# Nanobody changes at the interface with molybdopterin synthase sulfur carrier subunit

The target was molybdopterin synthase sulfur carrier subunit.

Target sequence: MSGTVNVKILFFAKAREIFGKSVDYLEVETPITHKNLLEIIVNHYSLNQLRNQIILSINQDFLEPGDQILTLKPGDELAVIPPLSGG

Starting nanobody, numbered sequentially: QVQLQESGGGLVQAGGSLRLSCAASGSIAEIYFEGWYRQAPGKQRELVAAIVDGVYPAYANSVKGRFTISRDNAANTVYLQMNSLKPEDTAVYYCNVQIRDYSGYEGNYWGQGTQVTVSS

Structure prediction before any mutation:
Amino acid sequence: MSGTVNVKILFFAKAREIFGKSVDYLEVETPITHKNLLEIIVNHYSLNQLRNQIILSINQDFLEPGDQILTLKPGDELAVIPPLSGG
Amino acid sequence: QVQLQESGGGLVQAGGSLRLSCAASGSIAEIYFEGWYRQAPGKQRELVAAIVDGVYPAYANSVKGRFTISRDNAANTVYLQMNSLKPEDTAVYYCNVQIRDYSGYEGNYWGQGTQVTVSS
Repeated sequence: MSGTVNVKILFFAKAREIFGKSVDYLEVETPITHKNLLEIIVNHYSLNQLRNQIILSINQDFLEPGDQILTLKPGDELAVIPPLSGG
Repeated sequence: QVQLQESGGGLVQAGGSLRLSCAASGSIAEIYFEGWYRQAPGKQRELVAAIVDGVYPAYANSVKGRFTISRDNAANTVYLQMNSLKPEDTAVYYCNVQIRDYSGYEGNYWGQGTQVTVSS
């Protein structure tokens, strides 16, 4: 059914600079959509300025945007990947 | 300024392998992102694989297990090893590098593209 799991979160480039650390751990509900996971991370870590630029990965797989439903497991590794500027 | 030189594309039969290279030169103080994108005719460009901050590799689901991204720090070159190629991998592949230069400017650079064609 549903619950929460503790996930490891990695922060790179601008996200690391804003947060001030490269790693944290967060309790996250599961199952969860990609969109809601992004919102939790952005709000919790004050990454709002990067919201539309962040690529998320889980265990080195890029997440597809939208309503992809994720079943997170304890010890899953999320990466907050820096923005791709338009130049 | 940074320049990217891509190489390694070509024609290969399904099941074959190719290795793409992207050599970067110029004013590079910090590398945020090194990625390979591809664009097939009539489709949108898609991110295939990346190394983030020079240390963290990640992949699109469609290529994970078949493609491996790596880098040579001394040569400032990123590679995409493409194994078990399928006709749907046919596309122009573009290297993308995002950096901070010695002046502190953040730049986003693209290679010219290299064609990969996988025949059945």

All structures and binding effects reported here were predicted by computation, not measured in the laboratory.

## Mutant 1

F33→Y in CDR1 and A58→Y in CDR2 replaced residues that packed against target I81 and target Q60/F62, respectively. Predicted affinity was much lower than for the starting design, which remained the reference (the best design so far). No reliable complex emerged, leaving the cause unresolved.

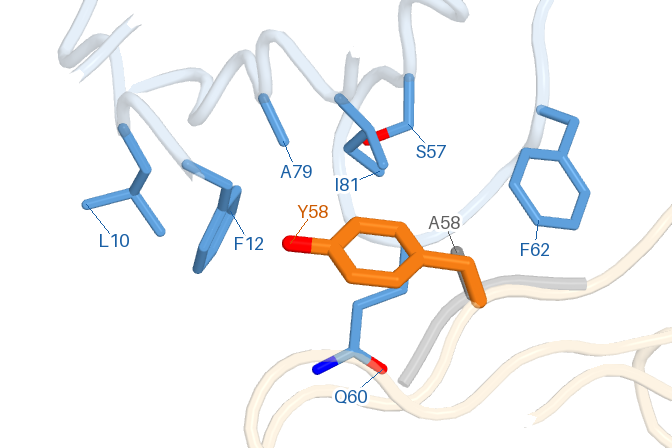
A58→Y near target Q60, F62 and I81, with the old side chain gray, the new one orange and target residues blue. Dashes in these pictures mark polar contacts in a single prediction; the description keeps to bonds found in a majority of the models.

## Mutant 2

Y32→K (CDR1) and R100→F (CDR3) were combined. Y32 had touched target A13 and hydrogen-bonded to target E17, with which R100 formed a salt bridge. Predicted affinity decreased. K32 paired with E17 but lay near the positive target R16, while F100 only grazed E17. Binder E106 also lost its salt bridge to target K14, so poorer charge matching may have contributed.

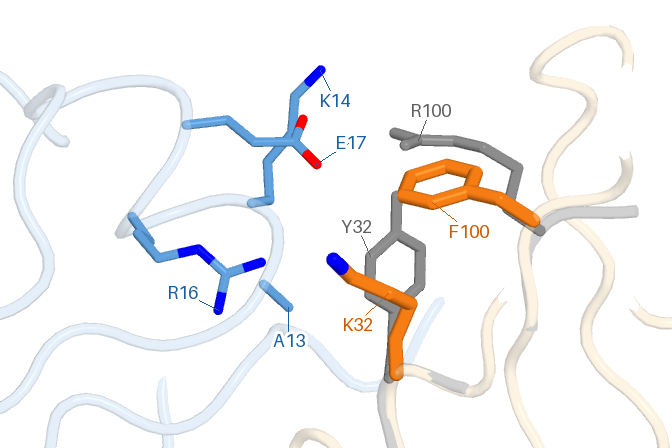
Y32→K and R100→F with target A13, K14, R16 and E17.

## Mutant 3

Y56→E and P57→N altered CDR2. Y56 had packed against target L10, F12, Q60, A79 and I81 and hydrogen-bonded to target S57 and the Q60 backbone; P57 made little contact. The predicted effect was strongly negative, and the binding mode became uncertain. A charged carboxylate was probably a poor substitute for a ring on this largely nonpolar patch.

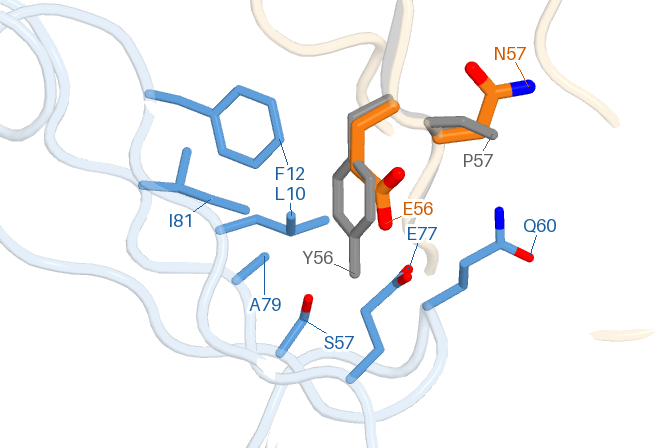
Y56→E and P57→N with target L10, F12, S57, Q60 and I81.

## Mutant 4

P57→L replaced the proline grazing target Q60, and N96→F a CDR3 residue with no stable target contact. The pair was expected to reduce affinity. L57 made a backbone hydrogen bond to Q60, and F96 found no partner. These contacts did not explain the decline.

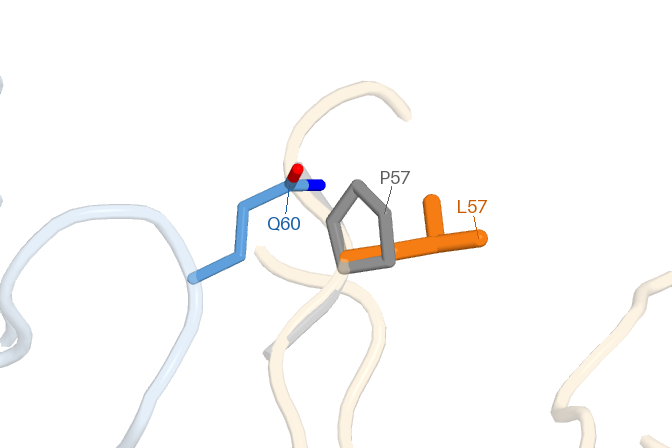
P57→L beside target Q60.

## Mutant 5

Y59→F (CDR2) was paired with E106→L (CDR3). The Y59 backbone had hydrogen-bonded to the backbones of target Q60 and F62, while E106 formed a salt bridge with target K14 and lay near target E17. Predicted affinity was lower. F59 preserved the backbone bonds, and L106 packed against target L84, perhaps too little compensation for the salt bridge.

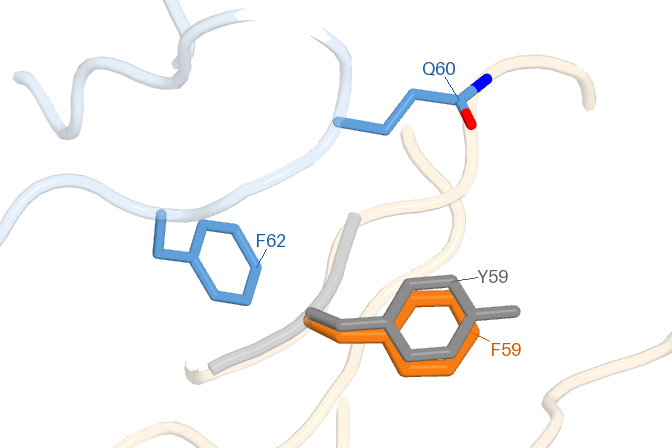
Y59→F with target Q60 and F62.

## Mutant 6

D53→E and V55→W both lay in CDR2. D53 had touched target F12, hydrogen-bonded to the target A13 backbone and formed a salt bridge with target R16; V55 only brushed F12. Predicted affinity increased, and this mutant became the reference. E53 kept all three interactions, and W55 packed against F12. The larger aromatic surface plausibly offset the loss of the salt bridge between binder E30 and R16, although neither change was tested alone.

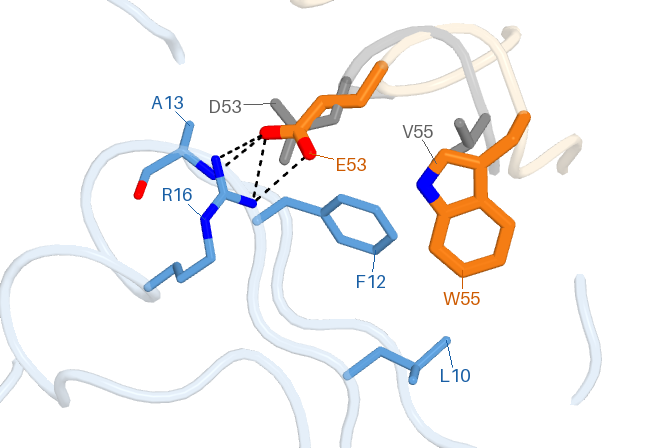
D53→E and V55→W with target F12, A13 and R16.

## Mutant 7

Y32→L and V52→A (CDR2) shortened side chains resting on target L84 and target F12/I81, respectively. The predicted effect was positive, and both changes entered the reference. L32 packed against target A13, and A52 retained both partners. Binder F33 reached target P83, binder E30 regained target R16, and binder Y56 exchanged its hydrogen bonds for one to target E77. The smaller residues may have let the loops settle differently.

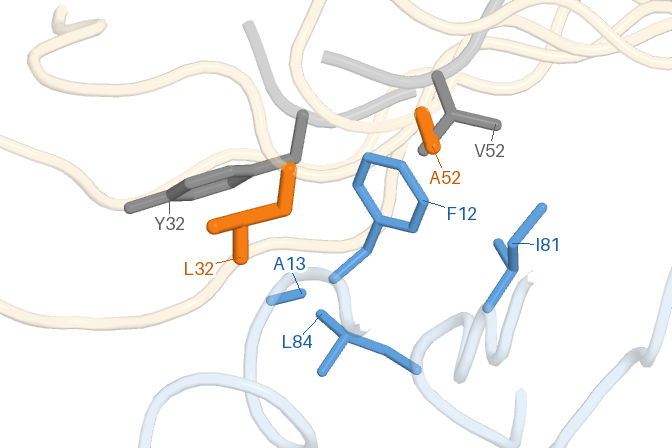
V52→A and Y32→L with target F12, A13, I81 and L84.

## Mutant 8

F33→A removed a ring from target I81 and P83. Y56→N removed another, which had covered target L10, F12, Q60 and A79 and hydrogen-bonded to target E77. Predicted affinity decreased sharply, and no dependable pose was found. The two small replacements probably left too little nonpolar surface to anchor the binder.

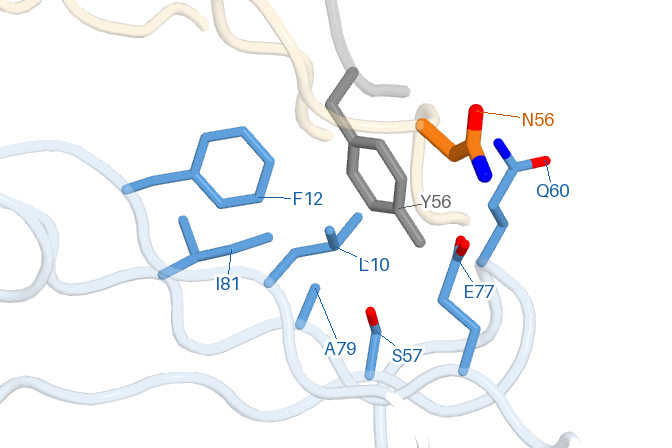
Y56→N, overlaid on the earlier pose, with target L10, F12, E77 and A79.

## Mutant 9

This mutant combined Y56→E, A58→H, R100→E and G107→L (CDR3). Y56 had occupied the patch around target F12, A58 touched target Q60 and F62, R100 paired with target E17, and G107 skimmed target L84. The set was expected to reduce affinity greatly. The complex could not be modelled reliably, and losing Y56 was again a plausible cause among several.

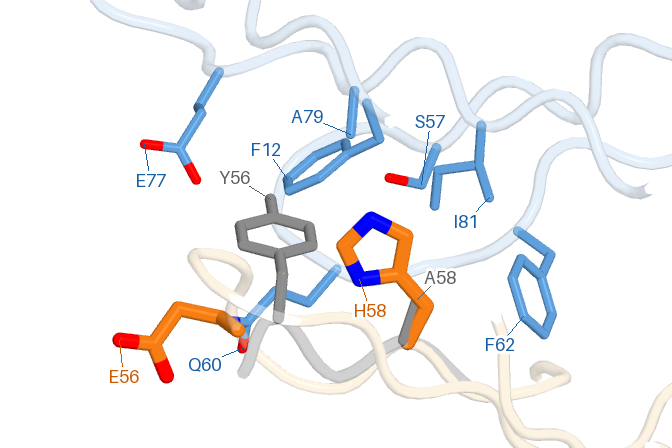
Y56→E and A58→H, overlaid on the earlier pose, with target F12, Q60, F62 and E77.

## Mutant 10

Q98→D and N108→L changed two CDR3 residues that packed against target L84. Q98 had also touched target P83 and hydrogen-bonded to the L84 backbone. Predicted affinity was far lower. Without a credible pose, the loss could not be traced to either change.

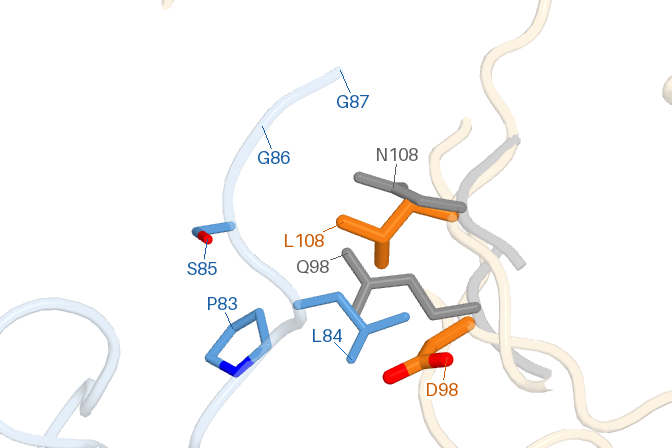
Q98→D and N108→L, overlaid on the earlier pose, with target P83, L84 and S85.

## Mutant 11

E53→L accompanied N108→L. E53 had engaged target F12, A13 and R16, and N108 had rested on target L84. The predicted effect was large and negative, with no well-defined binding mode. Leucine could form neither the salt bridge nor the side-chain hydrogen bond of E53, but N108→L, shared with the previous mutant, was also suspect.

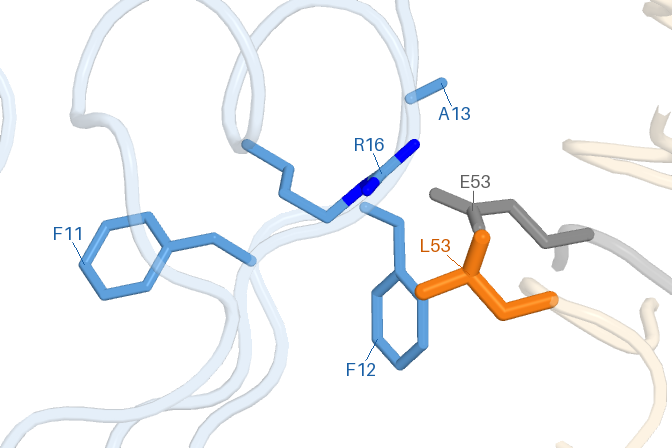
E53→L with target F12, A13 and R16.

## Mutant 12

A58→T and R100→H replaced the alanine against target Q60/F62 and the arginine paired with target E17. Predicted affinity was essentially unchanged, and the reference was kept. T58 added hydrogen bonds to target S57 and the Q60 backbone, whereas H100 made no lasting contact. Either the effects cancelled or both were small.

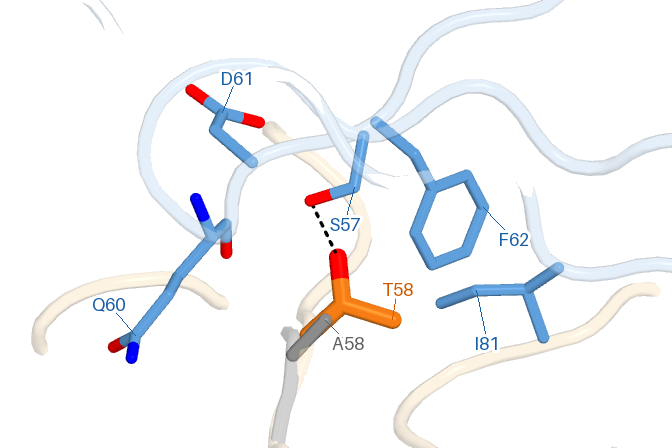
A58→T with target S57, Q60 and F62.

## Mutant 13

The changes were A52→M, E53→D, R100→H and N108→M. The original residues had contacted target F12/I81, F12/A13/R16, E17 and L84, respectively. Predicted affinity decreased substantially. M52 kept its partners, and D53 kept the salt bridge but lost the hydrogen bond to A13. H100 and M108 touched the target only lightly. Several weakened contacts may have added up.

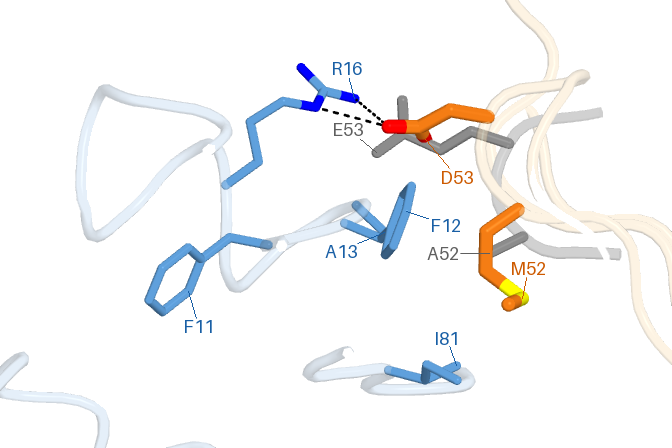
E53→D and A52→M with target F12, A13, R16 and I81.

## Mutant 14

E30→K (CDR1), Y59→N, R100→P and G107→M were introduced together. E30 and R100 had formed salt bridges with target R16 and E17, Y59 had bonded to the target backbone at Q60 and F62, and G107 had grazed target L84. Predicted affinity was much lower. N59 kept the backbone bonds, and M107 added little. Both salt bridges disappeared and K30 lay near R16, suggesting an electrostatic penalty.

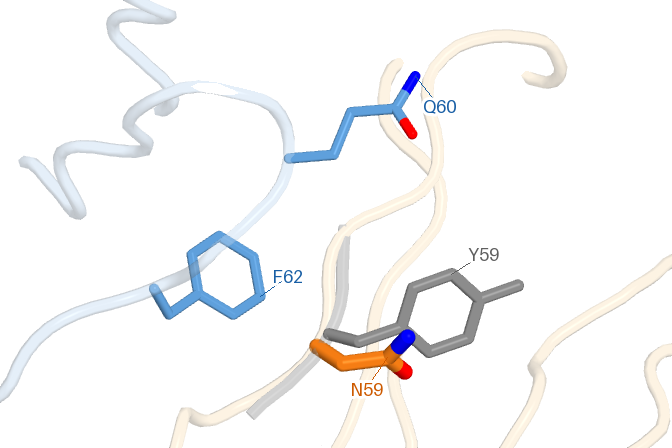
Y59→N with target Q60 and F62.

## Mutant 15

F33→L and A52→V altered residues packed against target I81/P83 and target F12/I81, respectively. These changes were expected to reduce affinity. V52 retained both partners, but L33 scarcely reached its own, suggesting that position 33 needed an aromatic ring to span them.

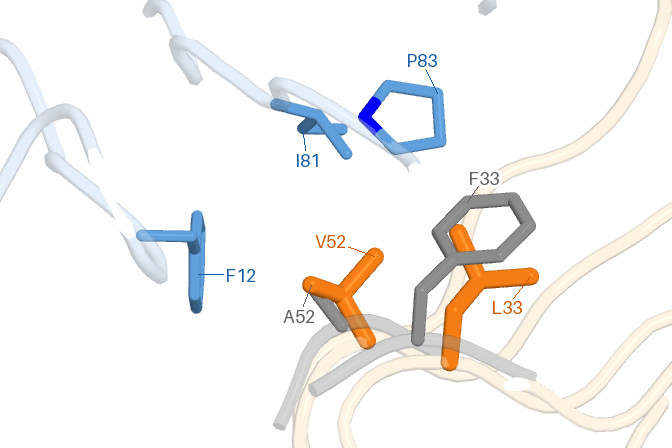
A52→V and F33→L with target F12, I81 and P83.

## Mutant 16

A58→F enlarged the residue against target Q60 and F62, and R100→K replaced the partner of target E17. The predicted effect was about neutral, so neither change was adopted. F58 additionally reached target I55, S57 and I81, and K100 preserved the salt bridge. Position 58 apparently had room for a ring, but the extra packing brought no net gain.

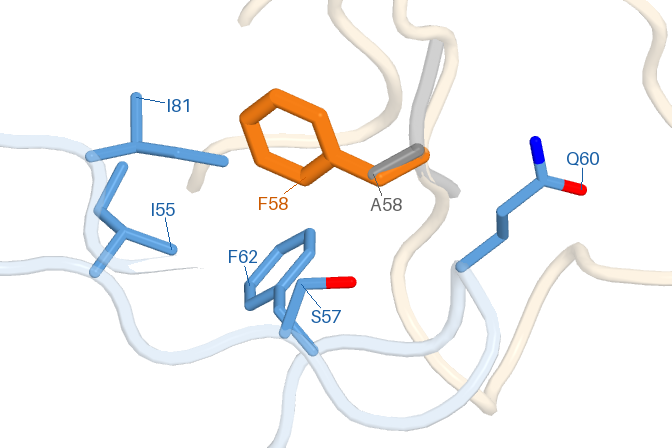
A58→F with target I55, S57, Q60, F62 and I81.

## Mutant 17

This mutant carried F33→Y, A52→V, Q98→D and S103→G (CDR3). F33 had packed against target I81/P83, A52 against target F12/I81 and Q98 against target P83/L84; S103 had no regular partner. Predicted affinity was higher, and all four changes passed into the reference.

Y33 and V52 kept their partners, D98 packed against L84 and retained the hydrogen bond to its backbone, and G103 stayed clear. Binder framework residues Y37 and L47 gained contacts with target G87 and I55, and binder Y56 bonded to target S57 again. Broader packing may have helped, though no single change could be credited. F33→Y and Q98→D, seen in mutants 1 and 10, were evidently tolerable in this background.

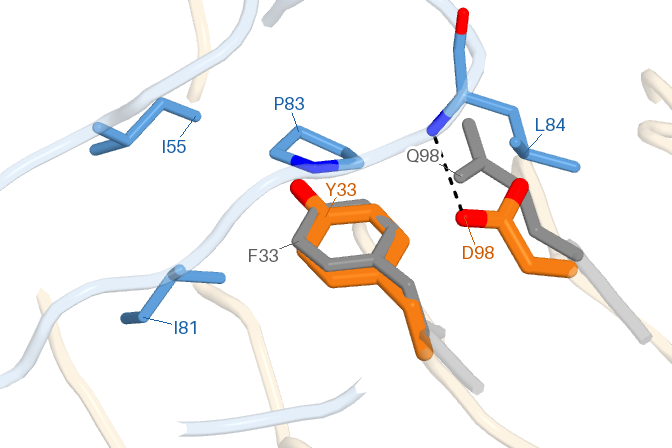
F33→Y and Q98→D with target I55, I81, P83 and L84.

## Mutant 18

Y56→S and A58→M replaced the tyrosine on target L10, F12, Q60, A79 and I81 and the alanine on target Q60/F62. Predicted affinity decreased markedly. The binder shifted, leaving S56 bonded only to Q60, while M58 spread to target S57 and D61. Like glutamate and asparagine, serine apparently could not replace the ring's packing.

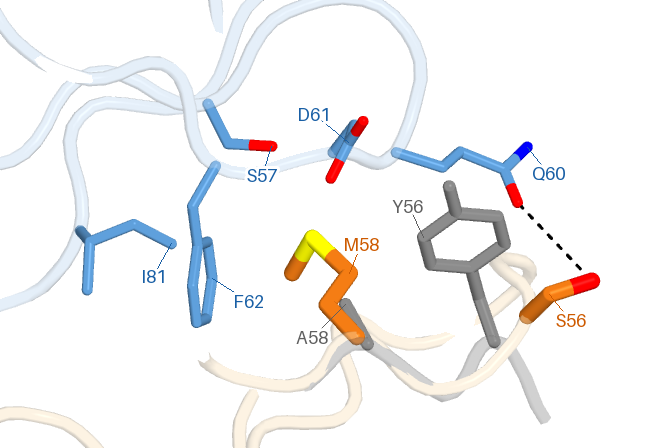
Y56→S and A58→M with target S57, Q60, D61 and F62, the old binder overlaid on the new pose.

## Mutant 19

A50→F and A58→L enlarged two CDR2 alanines. A50 had brushed target F62, and A58 had packed against target Q60 and F62. The predicted effect was strongly negative. F50 made no consistent contact, L58 kept only F62, and binder Y37 and L47 lost their contacts with target G87 and I55. Because position 58 had accepted phenylalanine, disruption by F50 was plausible but unproven.

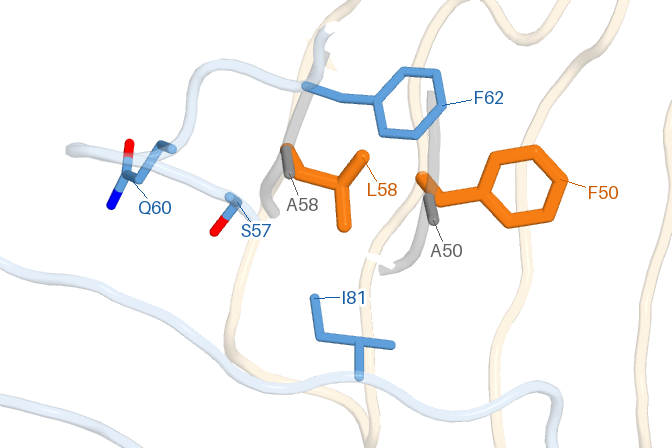
A58→L and A50→F with target S57, Q60, F62 and I81.

## Final design and target preferences

Mutant 17 was the best design, with a confidently modelled interface and much higher predicted affinity than the start. Its net changes were Y32→L, F33→Y, D53→E, V55→W, Q98→D and S103→G.

Final sequence: QVQLQESGGGLVQAGGSLRLSCAASGSIAEILYEGWYRQAPGKQRELVAAIVEGWYPAYANSVKGRFTISRDNAANTVYLQMNSLKPEDTAVYYCNVDIRDYGGYEGNYWGQGTQVTVSS

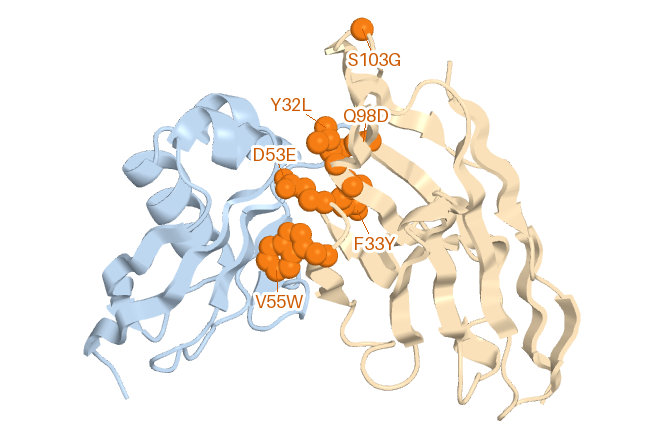
The final complex, with the target pale blue, the binder pale orange and side chains differing from the start as orange spheres.

The predictions favored an interface centered on CDR2, with binder Y56 covering the nonpolar patch of target L10, F12, A79 and I81. Around it, they favored W55 and a small nonpolar residue at 52 against target F12, an aromatic residue at 33 across target I81 and P83, and E53 bridging target R16 and the A13 backbone. The backbone of binder Y59 paired with target Q60 and F62, binder K64 formed a salt bridge with target D61, and binder D98 and N108 held target L84. Positions 58 and 100 tolerated some variation without gain.

Although the changes were always tested in combination, the predictions argued against replacing binder Y56 with a small or charged residue, removing the ring at 33 or the acid at 53, placing lysine near target R16, and adding hydrophobic bulk at binder positions 50 or 108.